Interviewer: The target is an HPF/RaiA family ribosome-associated protein from Pseudomonadota: MLIEVRTAGTTSGEQSFAEVKAEVHAALDQYGDRLRRIDVHLSDAAGRKSGHDDKSCMIEARRDGCEPIVVTHLDSTMEKAIHGAIHDLKRSVQSALGKEAARDQRRDHH

The starting binder is an antibody Fv: VH: QVQLQESGPGLVKPSETLSLTCTVSGFSESDYEDHWVRQAPGKGLEWLGVIYSDGYTNYNTPFTSRLTISVDTSKNQFSLKLSSVTAADTAVYYCARTTLNMDSHWGQGTLVTVSS VL: EIVLTQSPDFQSVTPKEKVTITCRASQSVNSSLHWYQQKPDQSPKLLIKHASILESGIPSRFSGSGSGTDFTLTINSLEAEDAATYYCQQSKRSPYTFGQGTKLEIK

Co-folded model of the target and the binder:
Amino acid sequence: MLIEVRTAGTTSGEQSFAEVKAEVHAALDQYGDRLRRIDVHLSDAAGRKSGHDDKSCMIEARRDGCEPIVVTHLDSTMEKAIHGAIHDLKRSVQSALGKEAARDQRRDHH
Amino acid sequence: QVQLQESGPGLVKPSETLSLTCTVSGFSESDYEDHWVRQAPGKGLEWLGVIYSDGYTNYNTPFTSRLTISVDTSKNQFSLKLSSVTAADTAVYYCARTTLNMDSHWGQGTLVTVSS
Amino acid sequence: EIVLTQSPDFQSVTPKEKVTITCRASQSVNSSLHWYQQKPDQSPKLLIKHASILESGIPSRFSGSGSGTDFTLTINSLEAEDAATYYCQQSKRSPYTFGQGTKLEIK
């Protein structure tokens, strides 16, 4: 599972890229044989008022032969934006796998 | 069998803090999301907030200044505190736990009345 | 914030007929849309998860469809016990909002 971190705009980090990669790896390690590549995009969204959800984390997770799973979370700090996006991604990955398993069960019983 | 049970006072005075605890039993997964949801009499469901198994929280926008959700993993409990309550906070309060696959387990709900 | 708008707000229905309830999201939630049933004085009960997956123990007369912004809950042959209020909820992005509810009554 390859993990890449990118930034747009101001990059003075609350966290280093190595810390972000470690958090994403730890959260998604249980899916390591199902996910090929994870791209993390961090940005400071200047279009909002100061002190309101101006940090953005977008995560794109790729699987062979499947549409990418994309989540975005905005929050007041980059740390919160990253954690929110990771939680959203874990649910989205689990949802996709659960949906595939449910379809396979229906075929087996029909 | 997963069971959730709300506990706490059913009557709270205006301006005071509403405090509830949810006790979870029979749950074995390591990743989950713990929610508080309320329903004012005759009204719809209102999502209040979530605490994740790692202690991170998100709150619905109207409640960010008044709401605290916390967890005690050693007791399989999570709690709600809502400060500065008014009559508008009178509702049935539900706790719920969801799996990452979105299976959900709900408490039976507890009515909290805000009145002098 | 993602707003969910259900239609209709209320419906009076004859037993054994087909009932359709819709939920529209203000922005895409992909398939992260779930349906709940709530009977009077009871907690909500999950019926459908991920737009179309029937929860274990739920009768097969219930089905869900849709993705993105437009979702449908269908009851193919209404039974008296299905009189309840129905809510959609999205889990794509916090706050995990509910629709305003659709109340079904039996004629």

Where do they meet?

Designer: Mostly along a helical stretch of the target, from Lys80 to Lys99, beside a strand carrying Asp75. Every structure and binding outcome here is computed, not measured. Binder residues are marked HC or LC, for heavy or light chain, and numbered sequentially along each chain; unmarked residues are the target's.

Interviewer: HC Met102 only grazes Arg91. Is binding diminished in the HC Met102→Gln mutant?

Designer: No, predicted binding is undiminished. The glutamine makes no lasting contact, so the methionine probably contributes little. The parent sequence, meaning the best design so far, stays as it is.

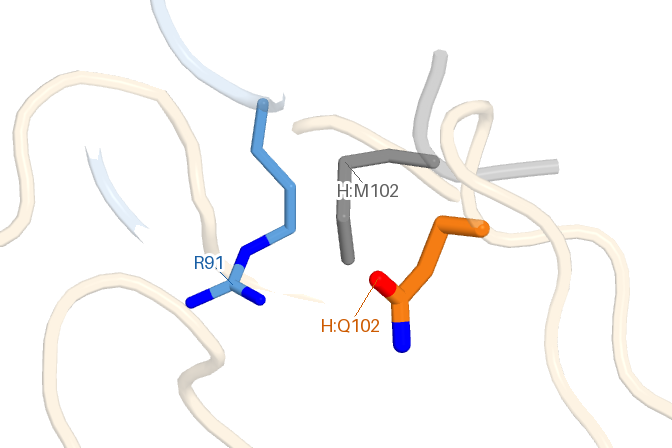
HC Met102→Gln near target Arg91, with the old side chain gray, the new one orange and target residues blue. Here and below, any dashes link polar atoms that lie close in one sampled model; a bond that most other predictions lack is treated as absent in the text.

Interviewer: HC Tyr56 lies against Lys80 and His83, and hydrogen-bonds to Asp75 and the Lys80 backbone. Does HC Tyr56→His bind less well than the parent sequence?

Designer: Yes, far less well in the prediction. No reliable pose emerges, so I can only infer that the smaller ring cannot reproduce tyrosine's reach and packing.

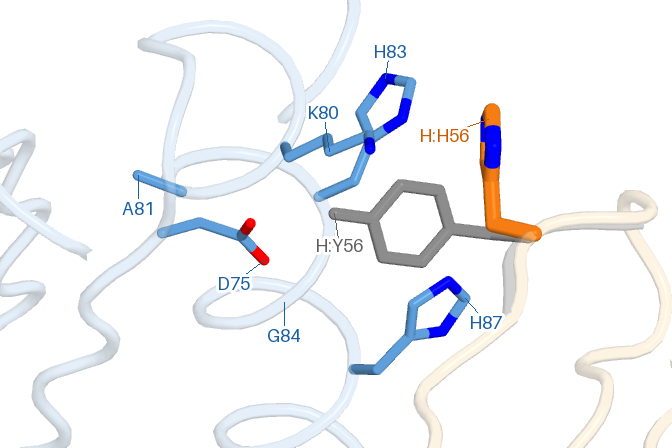
HC Tyr56→His laid onto the parent sequence's pose, with target Asp75, Lys80, His83 and His87.

Interviewer: LC Ile53 rests against Lys99. How should LC Ile53→Leu rank against the parent sequence?

Designer: About level in predicted binding, so it is not kept. Leucine only brushes Lys99, suggesting that close packing here matters little.

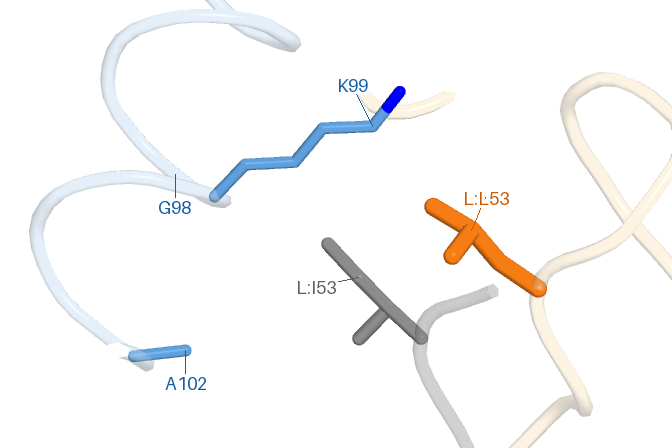
LC Ile53→Leu with target Gly98, Lys99 and Ala102.

Interviewer: HC Glu33 forms a salt bridge with Arg91. Does HC Glu33→Tyr diminish binding?

Designer: Yes, predicted binding is diminished. The mutant's placement is uncertain, but a bulky neutral ring plausibly suits the arginine's surroundings less than an acid does.

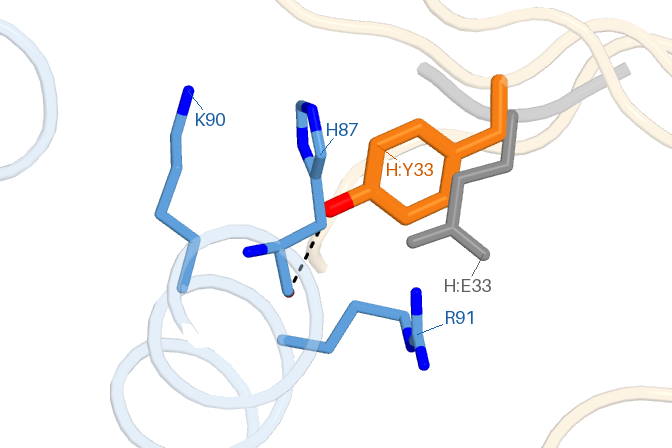
HC Glu33→Tyr with target His87, Lys90 and Arg91.

Interviewer: HC Asp31 makes a salt bridge with Lys90. Does the HC Asp31→Ser mutant bind less well?

Designer: Yes, it is expected to. There is no dependable pose to inspect, though the likely cost is the charge pair, which serine's neutral hydroxyl cannot supply.

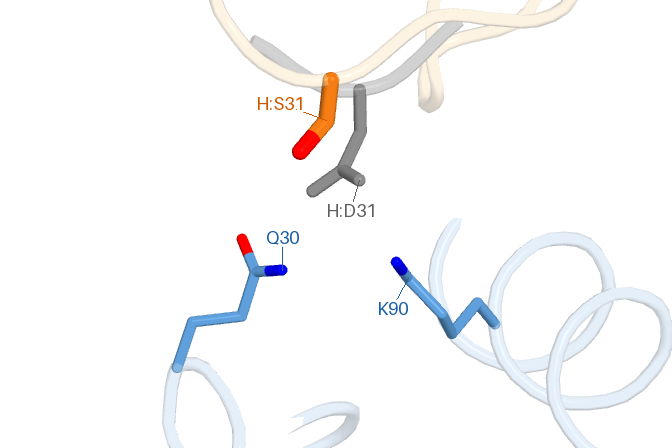
HC Asp31→Ser with target Gln30 and Lys90.

Interviewer: Where does HC Asp31→Arg, replacing that same partner of Lys90, rank against the parent sequence?

Designer: Far below it in predicted binding, again without a trustworthy pose. Serine merely removes an attraction, whereas arginine probably adds repulsion from the lysine. The aspartate stays.

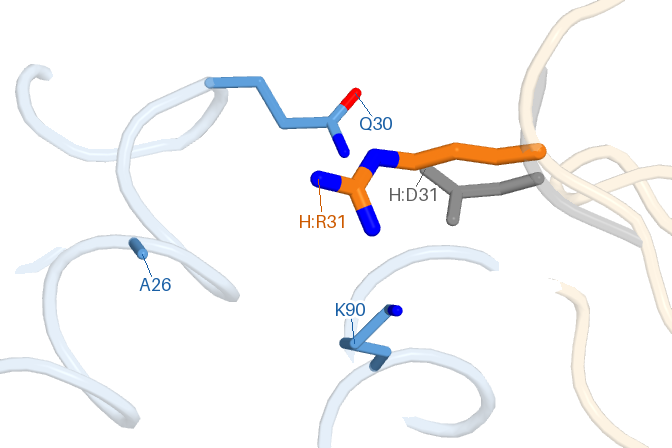
HC Asp31→Arg with target Ala26, Gln30 and Lys90.

Interviewer: LC Ser52 scarcely reaches Lys99. Is binding diminished with LC Ser52→Asp?

Designer: No, it is predicted to be enhanced, and the edit enters the parent sequence. The aspartate forms a salt bridge with Lys99, and LC His50 now packs against that lysine too. The charge pair may hold a flexible side chain where its neighbour can reach it.

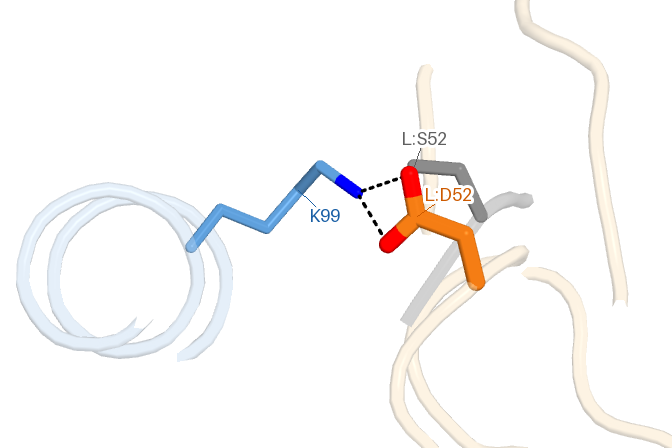
LC Ser52→Asp with target Lys99.

Interviewer: HC Tyr52 sits against His87. Does HC Tyr52→Leu bind less well than this new parent sequence?

Designer: Yes, less well, as modelled. Leucine still meets His87, HC Glu33 gains contacts with it, and HC Tyr56 reaches Gly84. However, hydrogen bonds from HC Asp54 to His87 and LC Tyr96 to Asp88 disappear. The aromatic ring may help align the surrounding interface.

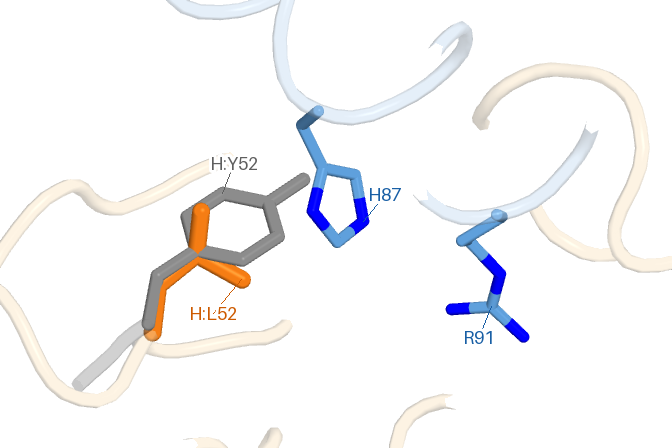
HC Tyr52→Leu with target His87 and Arg91.

Interviewer: LC Ser91 hydrogen-bonds through its backbone to target Arg91. How should LC Ser91→Asp be ranked?

Designer: Above the parent sequence in computed binding, so it carries forward. The backbone bond survives, while the aspartate adds packing and a salt bridge to Arg91, which HC Leu100 now touches as well. Arginine's broad charged group can engage several partners, probably explaining why another acid helps.

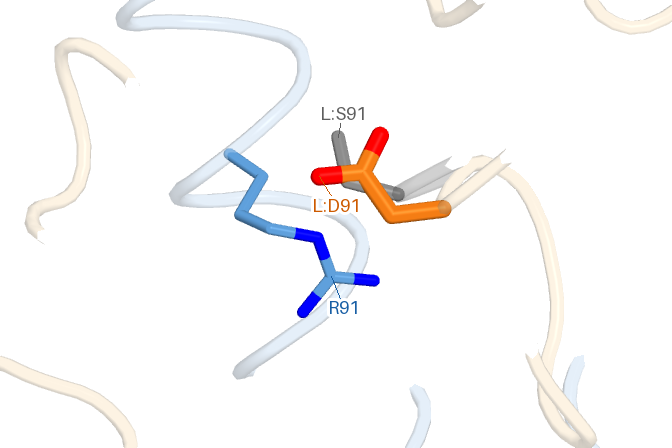
LC Ser91→Asp with target Arg91.

Interviewer: LC Ser32 has no consistent contact with the target. Does LC Ser32→Leu diminish binding?

Designer: No, modelled binding is enhanced, and this mutant becomes the parent sequence. Leucine settles against Arg91, Ser92 and Ser95. LC His50 loses its hydrogen bond to Ser95, but covering more of the helix apparently outweighs that.

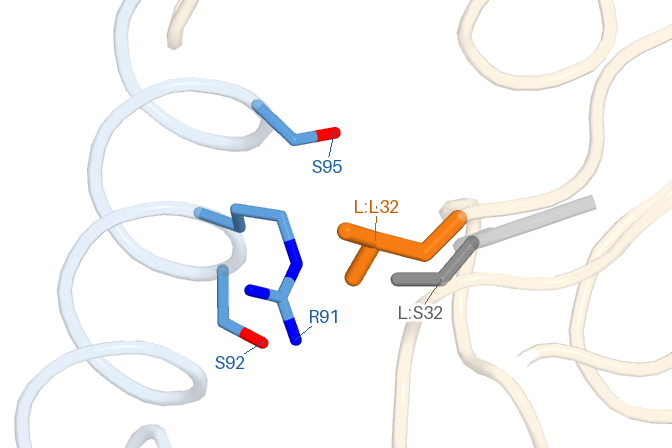
LC Ser32→Leu with target Arg91, Ser92 and Ser95.

Interviewer: HC Glu33 now packs against Arg91 besides forming its salt bridge. Does HC Glu33→Asp bind less well?

Designer: No, about as well by prediction, and the parent sequence is unchanged. The shorter acid hardly touches Arg91, so the contacts do not explain the tie. Perhaps nearby negative charge suffices when LC Asp91 also holds the arginine.

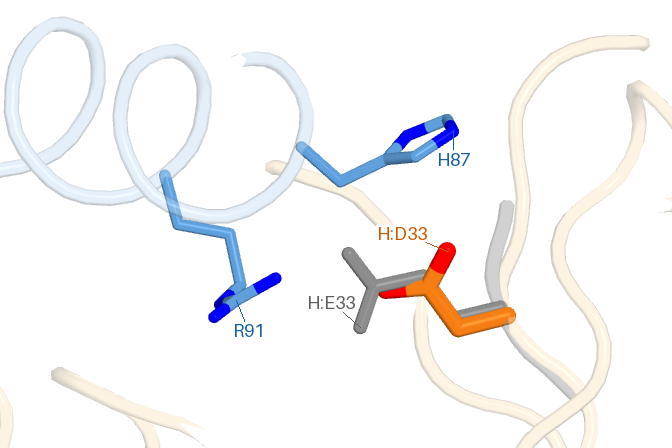
HC Glu33→Asp with target His87 and Arg91.

Interviewer: HC Tyr52→Gly removes the ring lying against His87. How does that mutant rank?

Designer: Below the parent sequence in predicted binding. Glycine makes no stable contact. HC Glu33 and HC Tyr56 pick up contacts around His87, but the former loses its packing with Arg91 and the latter its hold on Glu79. As with leucine, the rearrangement seems a poor substitute for the ring.

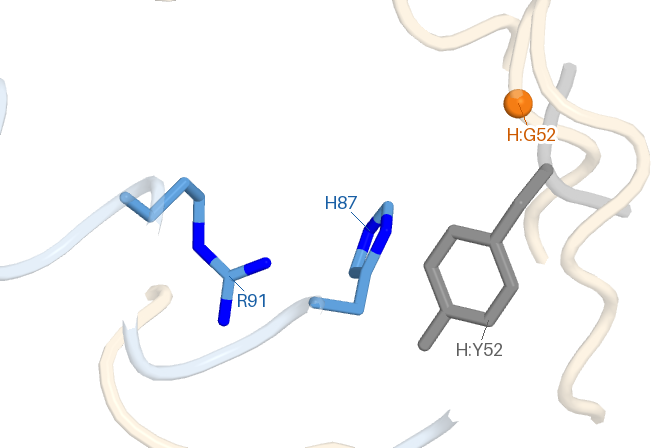
HC Tyr52→Gly with target His87 and Arg91.

Interviewer: In the current parent sequence, HC Tyr56 hydrogen-bonds to Glu79 and lies across Glu79, Lys80 and His83. Is binding diminished by HC Tyr56→Ser?

Designer: Yes, the prediction has it diminished. Serine hydrogen-bonds to His87 instead, which probably cannot repay the loss of such broad packing.

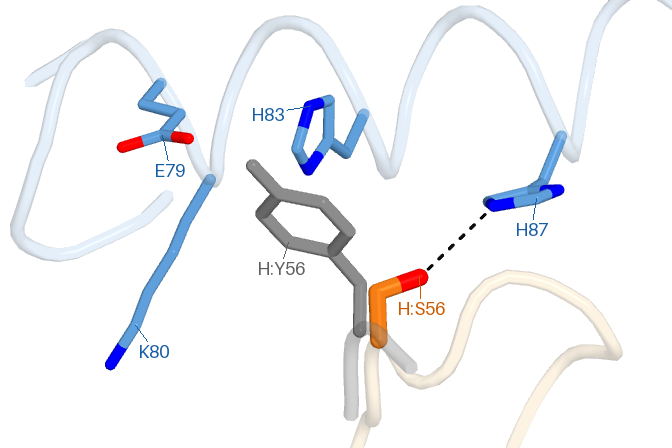
HC Tyr56→Ser with target Glu79, Lys80, His83 and His87.

Interviewer: Does HC Tyr56→Thr, replacing the same ring over those three residues, bind less well than the parent sequence?

Designer: Yes, computed binding is weaker. Threonine hydrogen-bonds to His87 and touches His83, but appears too short to span Glu79 and Lys80. The tyrosine remains.

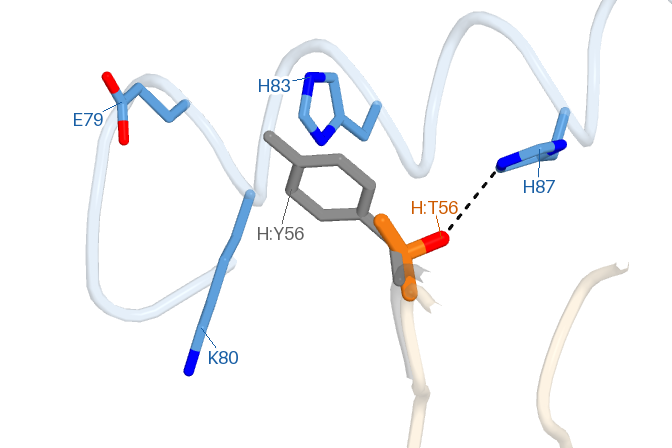
HC Tyr56→Thr with target Glu79, Lys80, His83 and His87.

Interviewer: HC Asp54 hydrogen-bonds to His87. Where should HC Asp54→Leu be placed?

Designer: Far below the parent sequence in modelled binding. Leucine cannot make that bond and only skims His83. HC Glu33 also stops packing against Arg91, and LC Tyr96 loses both its packing and its hydrogen bond there. The aspartate may therefore help position both chains.

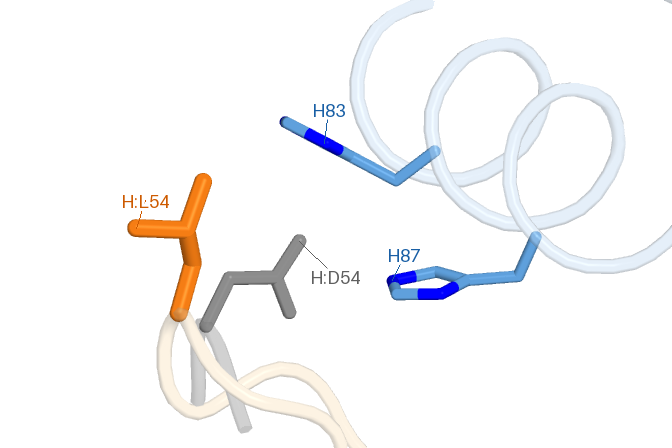
HC Asp54→Leu with target His83 and His87.

Interviewer: LC Ile53 now makes only glancing contact with Lys99. Is binding diminished in the LC Ile53→Phe mutant?

Designer: No, it is predicted to be about the same, and the edit is not adopted. The ring packs against Lys99 and Ala102, yet, as with leucine, the amount of packing here seems unimportant.

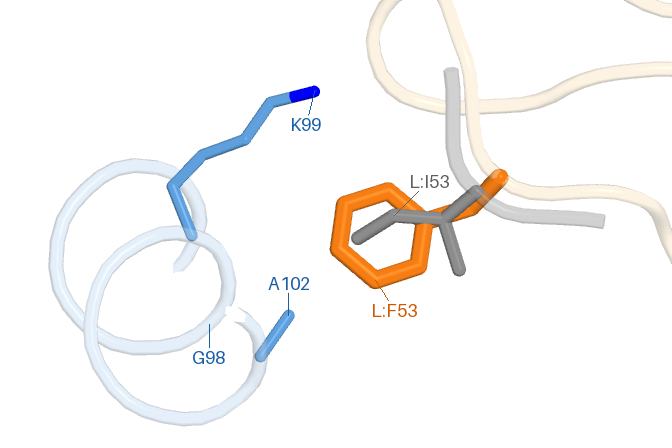
LC Ile53→Phe with target Gly98, Lys99 and Ala102.

Interviewer: Which design ranks best overall?

Designer: The one combining LC Ser52→Asp, LC Ser91→Asp and LC Ser32→Leu. It has a confidently modelled interface and is predicted to bind far better than the start: VH: QVQLQESGPGLVKPSETLSLTCTVSGFSESDYEDHWVRQAPGKGLEWLGVIYSDGYTNYNTPFTSRLTISVDTSKNQFSLKLSSVTAADTAVYYCARTTLNMDSHWGQGTLVTVSS VL: EIVLTQSPDFQSVTPKEKVTITCRASQSVNSLLHWYQQKPDQSPKLLIKHADILESGIPSRFSGSGSGTDFTLTINSLEAEDAATYYCQQDKRSPYTFGQGTKLEIK

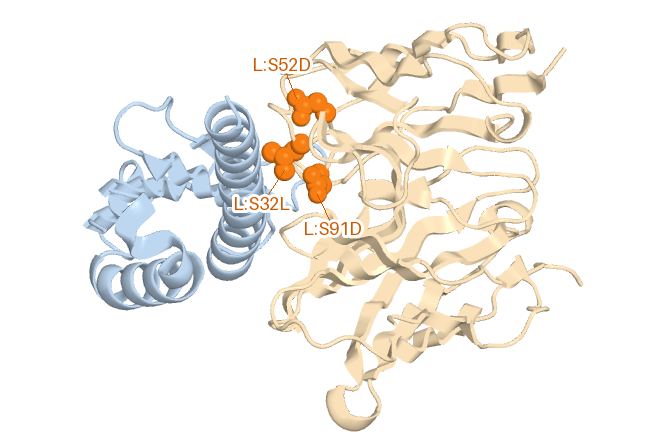
The whole final complex, with the target pale blue, the binder pale orange and side chains differing from the start as orange spheres.

Interviewer: So what does this target want from a binder?

Designer: The predictions favor acids facing the helix's positive charges: HC Asp31 for Lys90, LC Asp52 for Lys99, and LC Asp91 with an acid at HC position 33 for Arg91. They also favor HC Asp54 as a hydrogen-bond partner for His87, HC Tyr52 against that histidine, HC Tyr56 across Glu79, Lys80 and His83, and the nonpolar bulk of LC Leu32 over Arg91, Ser92 and Ser95.

They disfavor shrinking either tyrosine, replacing the HC acids with neutral residues, especially leucine at HC position 54, and putting a positive charge opposite Lys90. The edits tried at HC Met102 and LC Ile53 make little predicted difference.